The starting design is an 89-residue minibinder that lays two helices against H-NS, a DNA-binding protein of Gammaproteobacteria.

The target sequence: MTDYQNLSESELQAVIESAEKALKNIQANKRKDVIAQIKELAATIDVTVDIHESDKKSARKGVKVPVKYRHPEDPDKTWTGRGVMPTWLQSLINAGHDRSEFEV

The starting binder: SPLSGGEMGRMERERERQRRNRRYSRRIDRNARIANRLMAEIAAVNAALKTGIGERELEALKARLSALYDRAAAVIQTNLDLLKAIIAE

The predicted pose of the binder on its target:
């Protein structure tokens, strides 16, 4: 247990600087985390409206294979292999299937 | 020889400040341990987020992470305030 009133000025300043740095890092990490959540939400809208933004690079450079994986029972459930794996595919993998089983 | 009334008042204020600063020091130590535990929980939640989980679980972990950041910041800010109070005399 430290009695902080007995620390030297340099020791006390080091403790304060460490606390200020930790607070700054926490605030920066929270801001980064909030920004990531905003980008993820925008990507959800962009996946609905903005498959085009991921495809923006592809559309400018020509069409790559548009989908790489397809659900065996629902042809509308697809994945290009880029970005976050969709829940339908993650669920199948968690159930013990191999990803290659759904490759088109 | 007994101290003057002004000196007795000054000594009593000094003893009260020392008692206050010892109380603050105990809070600072406790809060530092709390902050370290919160930082460890933040690291664990961040590790869980990287493993790829379901959408409902992901949303819950993100909310928990936000709350952990807020709690850690509050505890550290309290310690900054207490440290500054000790310095200010």

The binder's first helix meets the target's N-terminus, from Met1 to Gln5, largely through hydrogen bonds. Its second helix runs along the target's helical stretch, with hydrophobic contacts around Tyr4, Ile16 and Ala19 and salt bridges to Lys30 and Glu40. Every structure and outcome here comes from computation, with no assay behind it.

Is the predicted interaction likely to be reinforced by D29N? The binder's Asp29, on the first helix, rests against the target's Met1 and hydrogen-bonds to Tyr4 and the Thr2 backbone. No, it is likely undermined. The mutant has no reliable modelled pose. Losing the charge may weaken those hydrogen bonds, at least in this version of the binder.

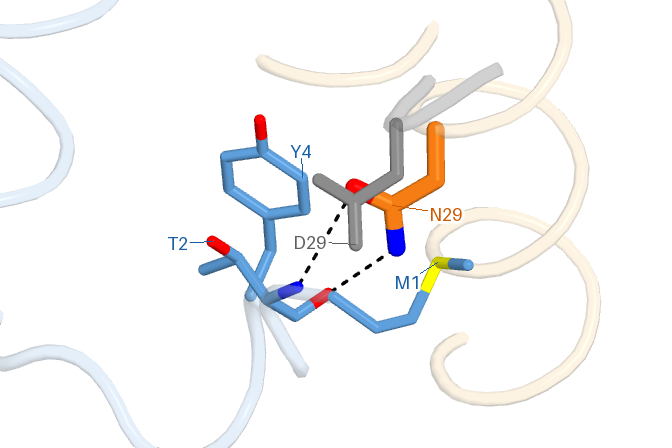
D29N beside the target's Met1, Thr2 and Tyr4, with the old side chain gray, the new one orange and target residues blue. Throughout, dashed lines are the polar contacts of just the one model drawn; some don't hold up in repeat predictions, and the text doesn't count them.

Is L83M harmful or helpful? The binder's Leu83, on the second helix, nestles among the target's Tyr4, Val15 and Ile16. Harmful, the prediction says. The mutant can't be placed with confidence, but a longer, more flexible methionine plausibly fits this hydrophobic patch less snugly than leucine.

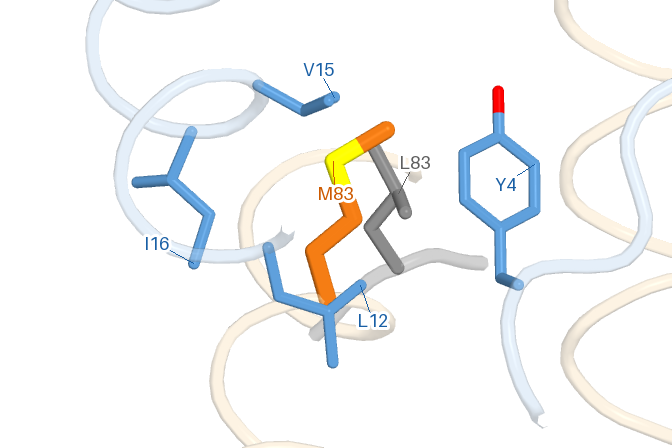
L83M with the target's Tyr4, Leu12, Val15 and Ile16.

Is it correct to say that R22L outperforms the running best? The binder's Arg22, on the first helix, only grazes the target's Met1, Asp3 and Gln5. No, it is predicted to underperform, and its pose is uncertain. Such light contacts explain little, though a polar side chain may suit the neighborhood of Asp3 and Gln5 better.

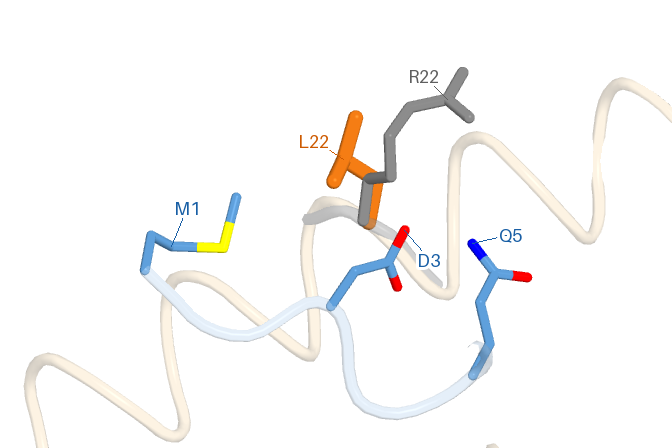
R22L near the target's Met1, Asp3 and Gln5.

With M8L, D29L and Y69L together, is binding tightened or loosened? The binder's Met8 has no lasting target contact, Asp29 bonds to the target's N-terminus, and Tyr69, on the second helix, spans the target's Ile26, Asn29, Lys30 and Asp33. Greatly loosened, by the look of the prediction. No dependable pose emerges. Leucine can reproduce neither aspartate's hydrogen bonds nor tyrosine's broad ring, but the blame can't be divided among the edits.

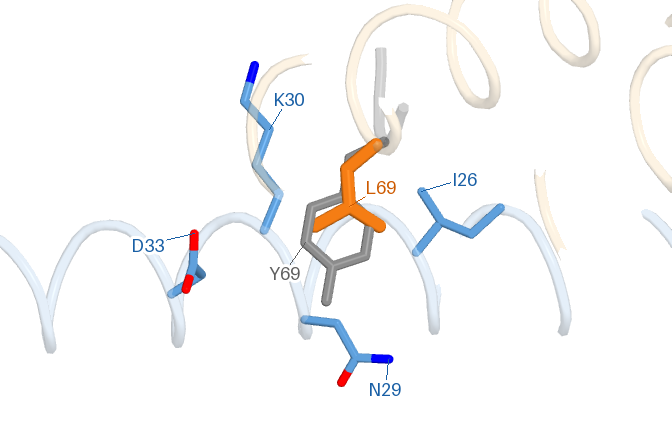
Y69L, overlaid on the earlier pose, with the target's Ile26, Asn29, Lys30 and Asp33.

What is the net effect of N21A, Y69T and I76W? The binder's Asn21, on the first helix, hydrogen-bonds to the target's Gln5. On the second, Tyr69 covers its patch from Ile26 to Asp33, and Ile76 touches the target's Ala19 and Leu23. The result is a net loss in predicted binding, with the pose unresolved. The missing hydrogen bond, the missing ring or crowding by tryptophan could each contribute.

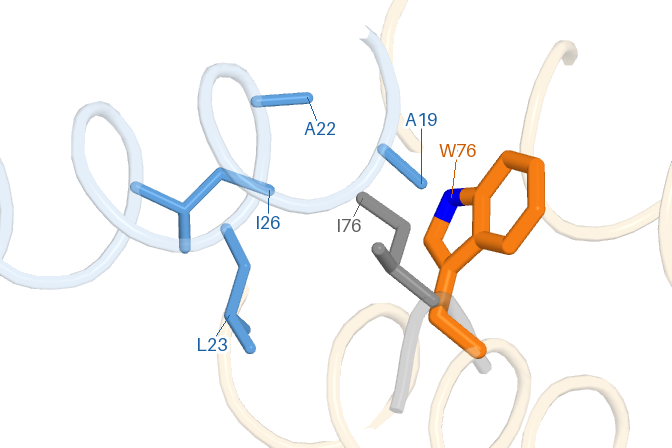
I76W, overlaid on the earlier pose, with the target's Ala19, Ala22, Leu23 and Ile26.

Is binding preserved with L83N, which replaces the binder leucine lying against the target's Tyr4, Val15 and Ile16? No, predicted binding is sharply reduced. There is no trustworthy pose, but burying a polar amide against greasy side chains is probably costly. Methionine's smaller setback suggests that this position needs hydrophobicity first and a leucine-like shape second.

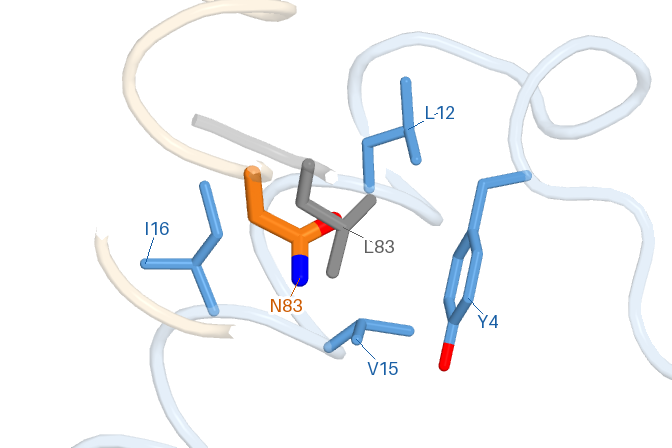
L83N with the target's Tyr4, Leu12, Val15 and Ile16.

Is the interaction likely to be reinforced by E16R? The binder's Glu16 sits on the first helix without a stable contact to the target. Yes, it is predicted to be reinforced, and this mutant becomes the running best. Arg16 makes no lasting contact either, so the contacts don't explain the gain. A longer-range attraction to the target's acidic residues is one possibility.

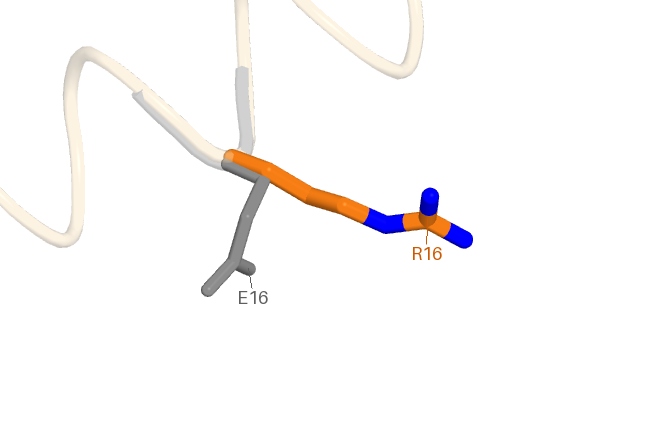
E16R, with the old binder overlaid on the new pose and no target residue near enough to draw.

Is N21L harmful or helpful? The binder's Asn21 lies against the target's Gln5 and hydrogen-bonds to it. Very harmful, apparently: predicted binding falls steeply and no convincing pose is found. Leucine can't make that hydrogen bond, which may matter with the surrounding residues as they stand.

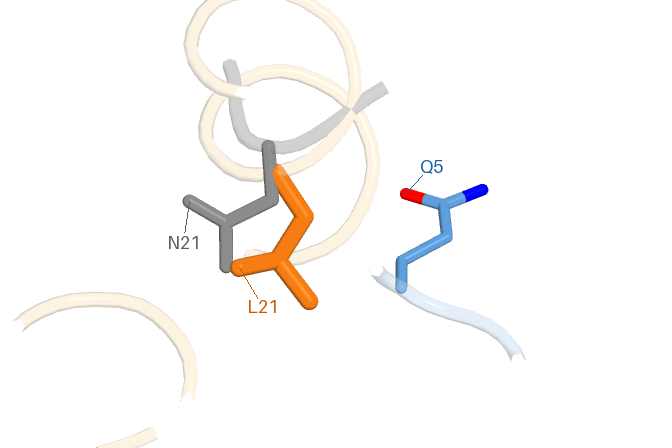
N21L beside the target's Gln5.

Is it correct to say that K62R outperforms the running best? The binder's Lys62, on the second helix, touches the target's Gln37 and forms a salt bridge with Glu40. Yes, it does better in the prediction, and the edit joins E16R. Arg62 keeps the same two partners. Its broad guanidinium group may simply engage the glutamate more favorably than lysine's single amine.

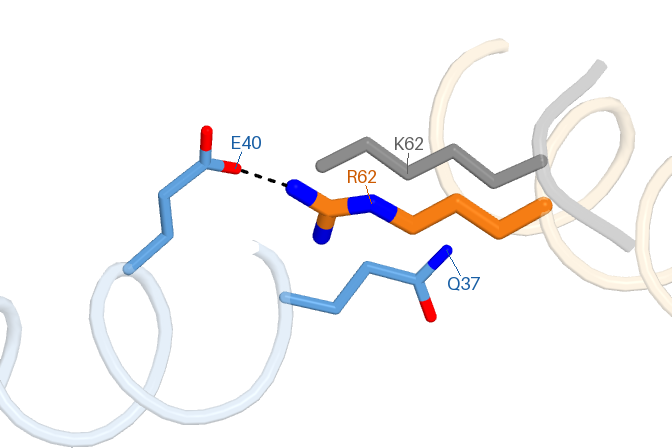
K62R with the target's Gln37 and Glu40.

With N21L, D29N and L58M together, is binding tightened or loosened? The binder's Asn21 bonds to the target's Gln5, Asp29 bonds to Tyr4 and the Thr2 backbone, and Leu58, on the second helix, has no regular target contact. Tightened, going by the prediction, and all three edits enter the running best.

Leu21 now leans on the target's Gln5, as does Arg22. The binder's Asn29 keeps the Thr2 bond and rests against Met1 and Tyr4, while Met58 makes no lasting contact. The binder's Gln18 loses its backbone bond to Gln5, and Ser25 trades the target's Asp3 for hydrogen bonds to Gln5 and the Thr2 backbone. N21L and D29N each hurt alone, so they may work through this shared rearrangement. But L58M and the edits already carried forward could also matter, and no one edit can take the credit.

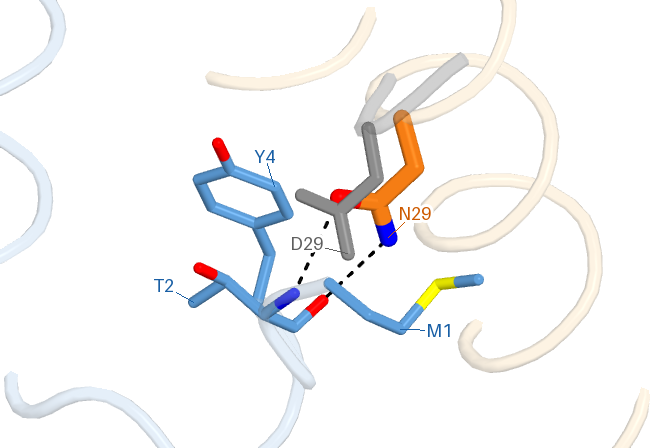
D29N with the target's Met1, Thr2 and Tyr4.

What is the net effect of Q77H? The binder's Gln77, on the second helix, just brushes the target's Leu23. No net effect is predicted, so the running best stays. His77 settles more fully against Leu23, but this contact seems too peripheral to make a difference.

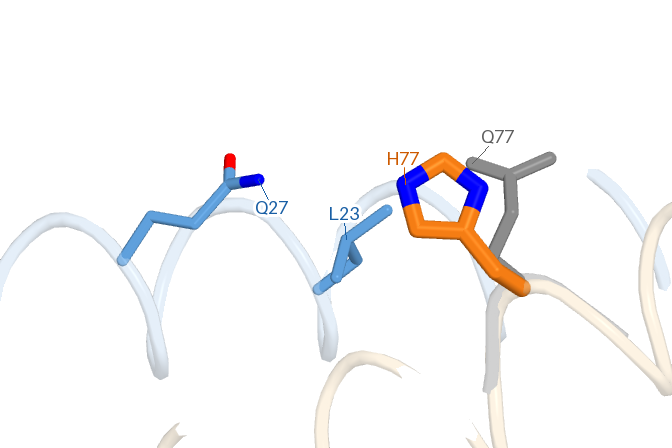
Q77H near the target's Leu23 and Gln27.

Is binding preserved with I87V? The binder's Ile87, near the end of the second helix, touches the target's Glu9 and Leu12. Yes, predicted binding is essentially preserved, though the edit isn't kept. Valine holds on to Leu12 and lets go of Glu9, while the binder's Lys84 gains a salt bridge to the target's Glu20. The lost contact may be minor, or offset by the new one.

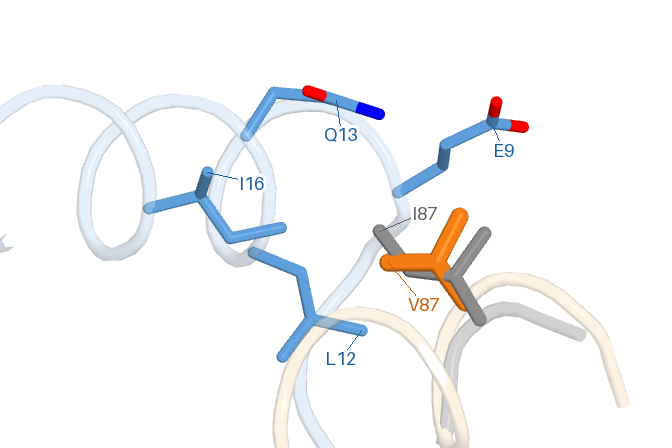
I87V with the target's Glu9, Leu12, Gln13 and Ile16.

Is the interaction likely to be reinforced by R22H? By now the binder's Arg22 lies against the target's Gln5. No, the prediction leaves it about as it is, and arginine stays. His22 hydrogen-bonds to Gln5 instead. Given leucine's poorer showing in the starting design, polarity may count for more here than a full positive charge.

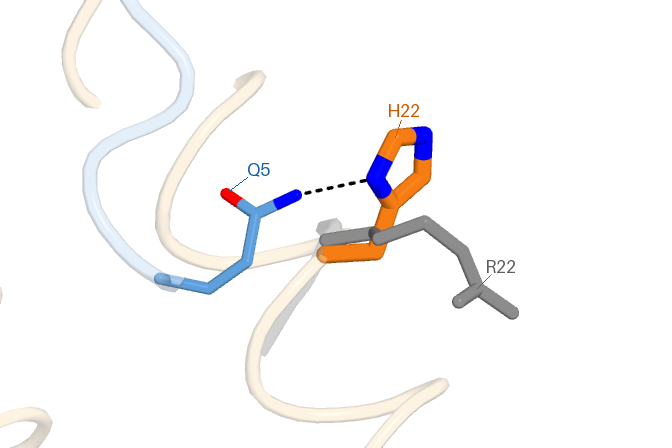
R22H beside the target's Gln5.

Is the combination of R33V, M39Y and I87K harmful or helpful? On the binder's first helix, Arg33 has no persistent target contact and Met39 touches the target's Ile26; on the second, Ile87 meets Glu9 and Leu12. Neither, according to the prediction, and none is adopted.

Val33 stays out of contact and Tyr39 keeps Ile26. Lys87 reaches the target's Glu9, Leu12 and Ile16, forming a salt bridge with Glu9. The binder's Ile76 also picks up Leu23, and Lys84 pairs with Glu20. More contacts bring no clear gain, although opposing effects could be cancelling.

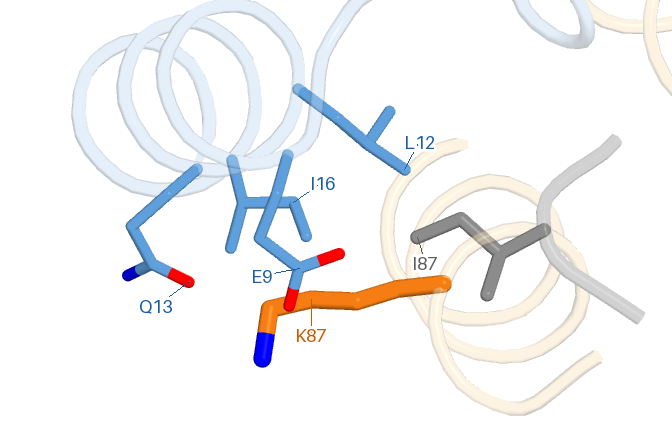
I87K with the target's Glu9, Leu12, Gln13 and Ile16.

Is it correct to say that the mutant with I28M, N29A and I86D outperforms the running best? The binder's Ile28, Asn29 and Ile86 all touch the target's Tyr4. Asn29 also meets Met1 and bonds to the Thr2 backbone, and Ile86 meets Leu12. No, it is predicted to do far worse, and its placement is unreliable. Alanine gives up a hydrogen bond and aspartate puts a charge in a hydrophobic spot. Disturbing three neighbors of Tyr4 at once may be too much, though their shares can't be separated.

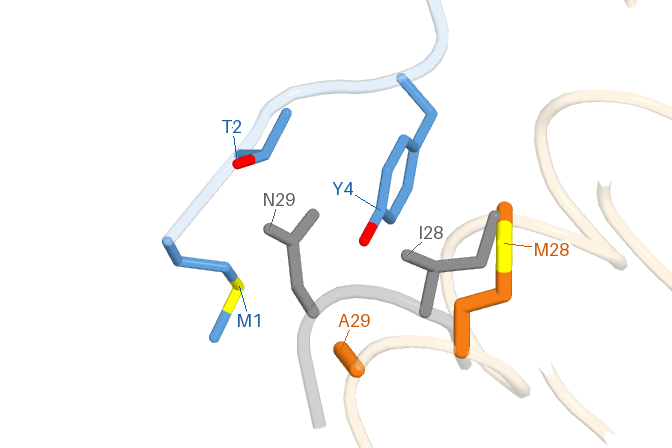
N29A and I28M with the target's Met1, Thr2 and Tyr4.

With I86V, is binding tightened or loosened? The binder's Ile86, on the second helix, sits against the target's Tyr4 and Leu12. Much loosened, in the prediction. Valine loses Tyr4 and scarcely reaches Leu12, and the binder's Ser25 loses its hydrogen bonds to the target's Thr2, Tyr4 and Gln5. New contacts from the binder's Leu21 to Tyr4, Lys84 to Glu20 and Ile87 to Ile16 don't compensate. Isoleucine's one extra carbon may help hold Tyr4, and with it the target's N-terminus, in place.

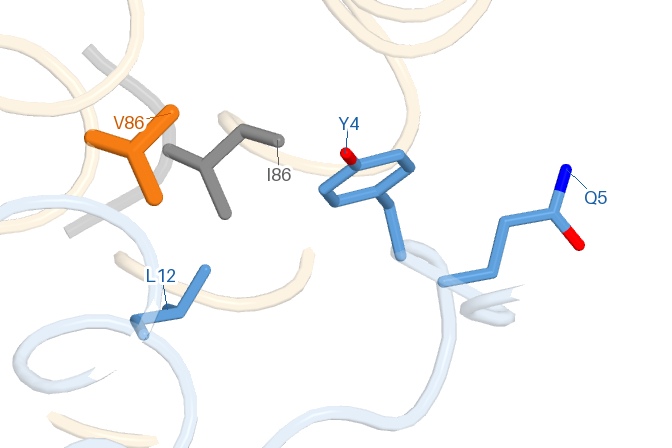
I86V with the target's Tyr4, Gln5 and Leu12.

The best design overall therefore carries E16R, N21L, D29N, L58M and K62R. It is predicted to bind far better than the start, with a confidently modelled interface.

Its sequence: SPLSGGEMGRMERERRRQRRLRRYSRRINRNARIANRLMAEIAAVNAALKTGIGEREMEALRARLSALYDRAAAVIQTNLDLLKAIIAE

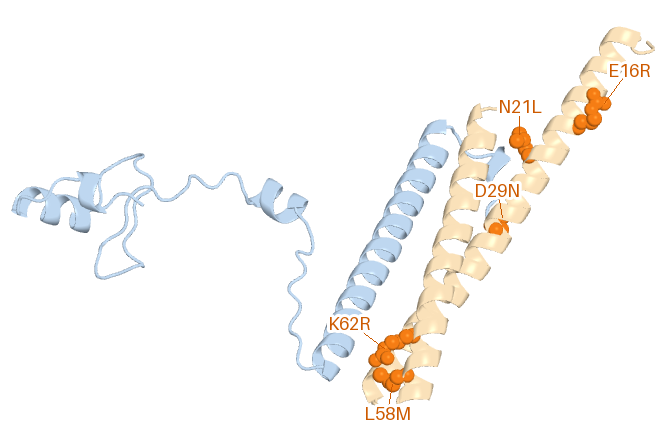
The final complex, with the target pale blue, the binder pale orange and the side chains changed from the start as orange spheres.

The predictions favor a close hydrophobic fit around the target's Tyr4, Leu12, Val15 and Ile16, supplied by the binder's Leu83 and Ile86 with Ile28 alongside. At the target's N-terminus, they favor hydrogen bonds from the binder's Ser25 and Asn29 and a polar side chain at 22. Leu21 and Asn29 are favored only as a set with Met58. Farther along, the binder's Leu80 and Ile76 cover the target's Ala19, Tyr69 lies across Lys30 and Asp33, and Asp70 pairs with Lys30, though none was tested alone. Arginine is preferred at binder position 62, facing the target's Glu40, and at 16, for less clear reasons.

Binder positions 77 and 87 look tolerant, and added contacts there bring no predicted gain. The changes to avoid are a polar or more flexible residue at 83, a shorter one at 86, leucine at 22, and isolated edits that disturb the hydrogen bonds to the target's first few residues.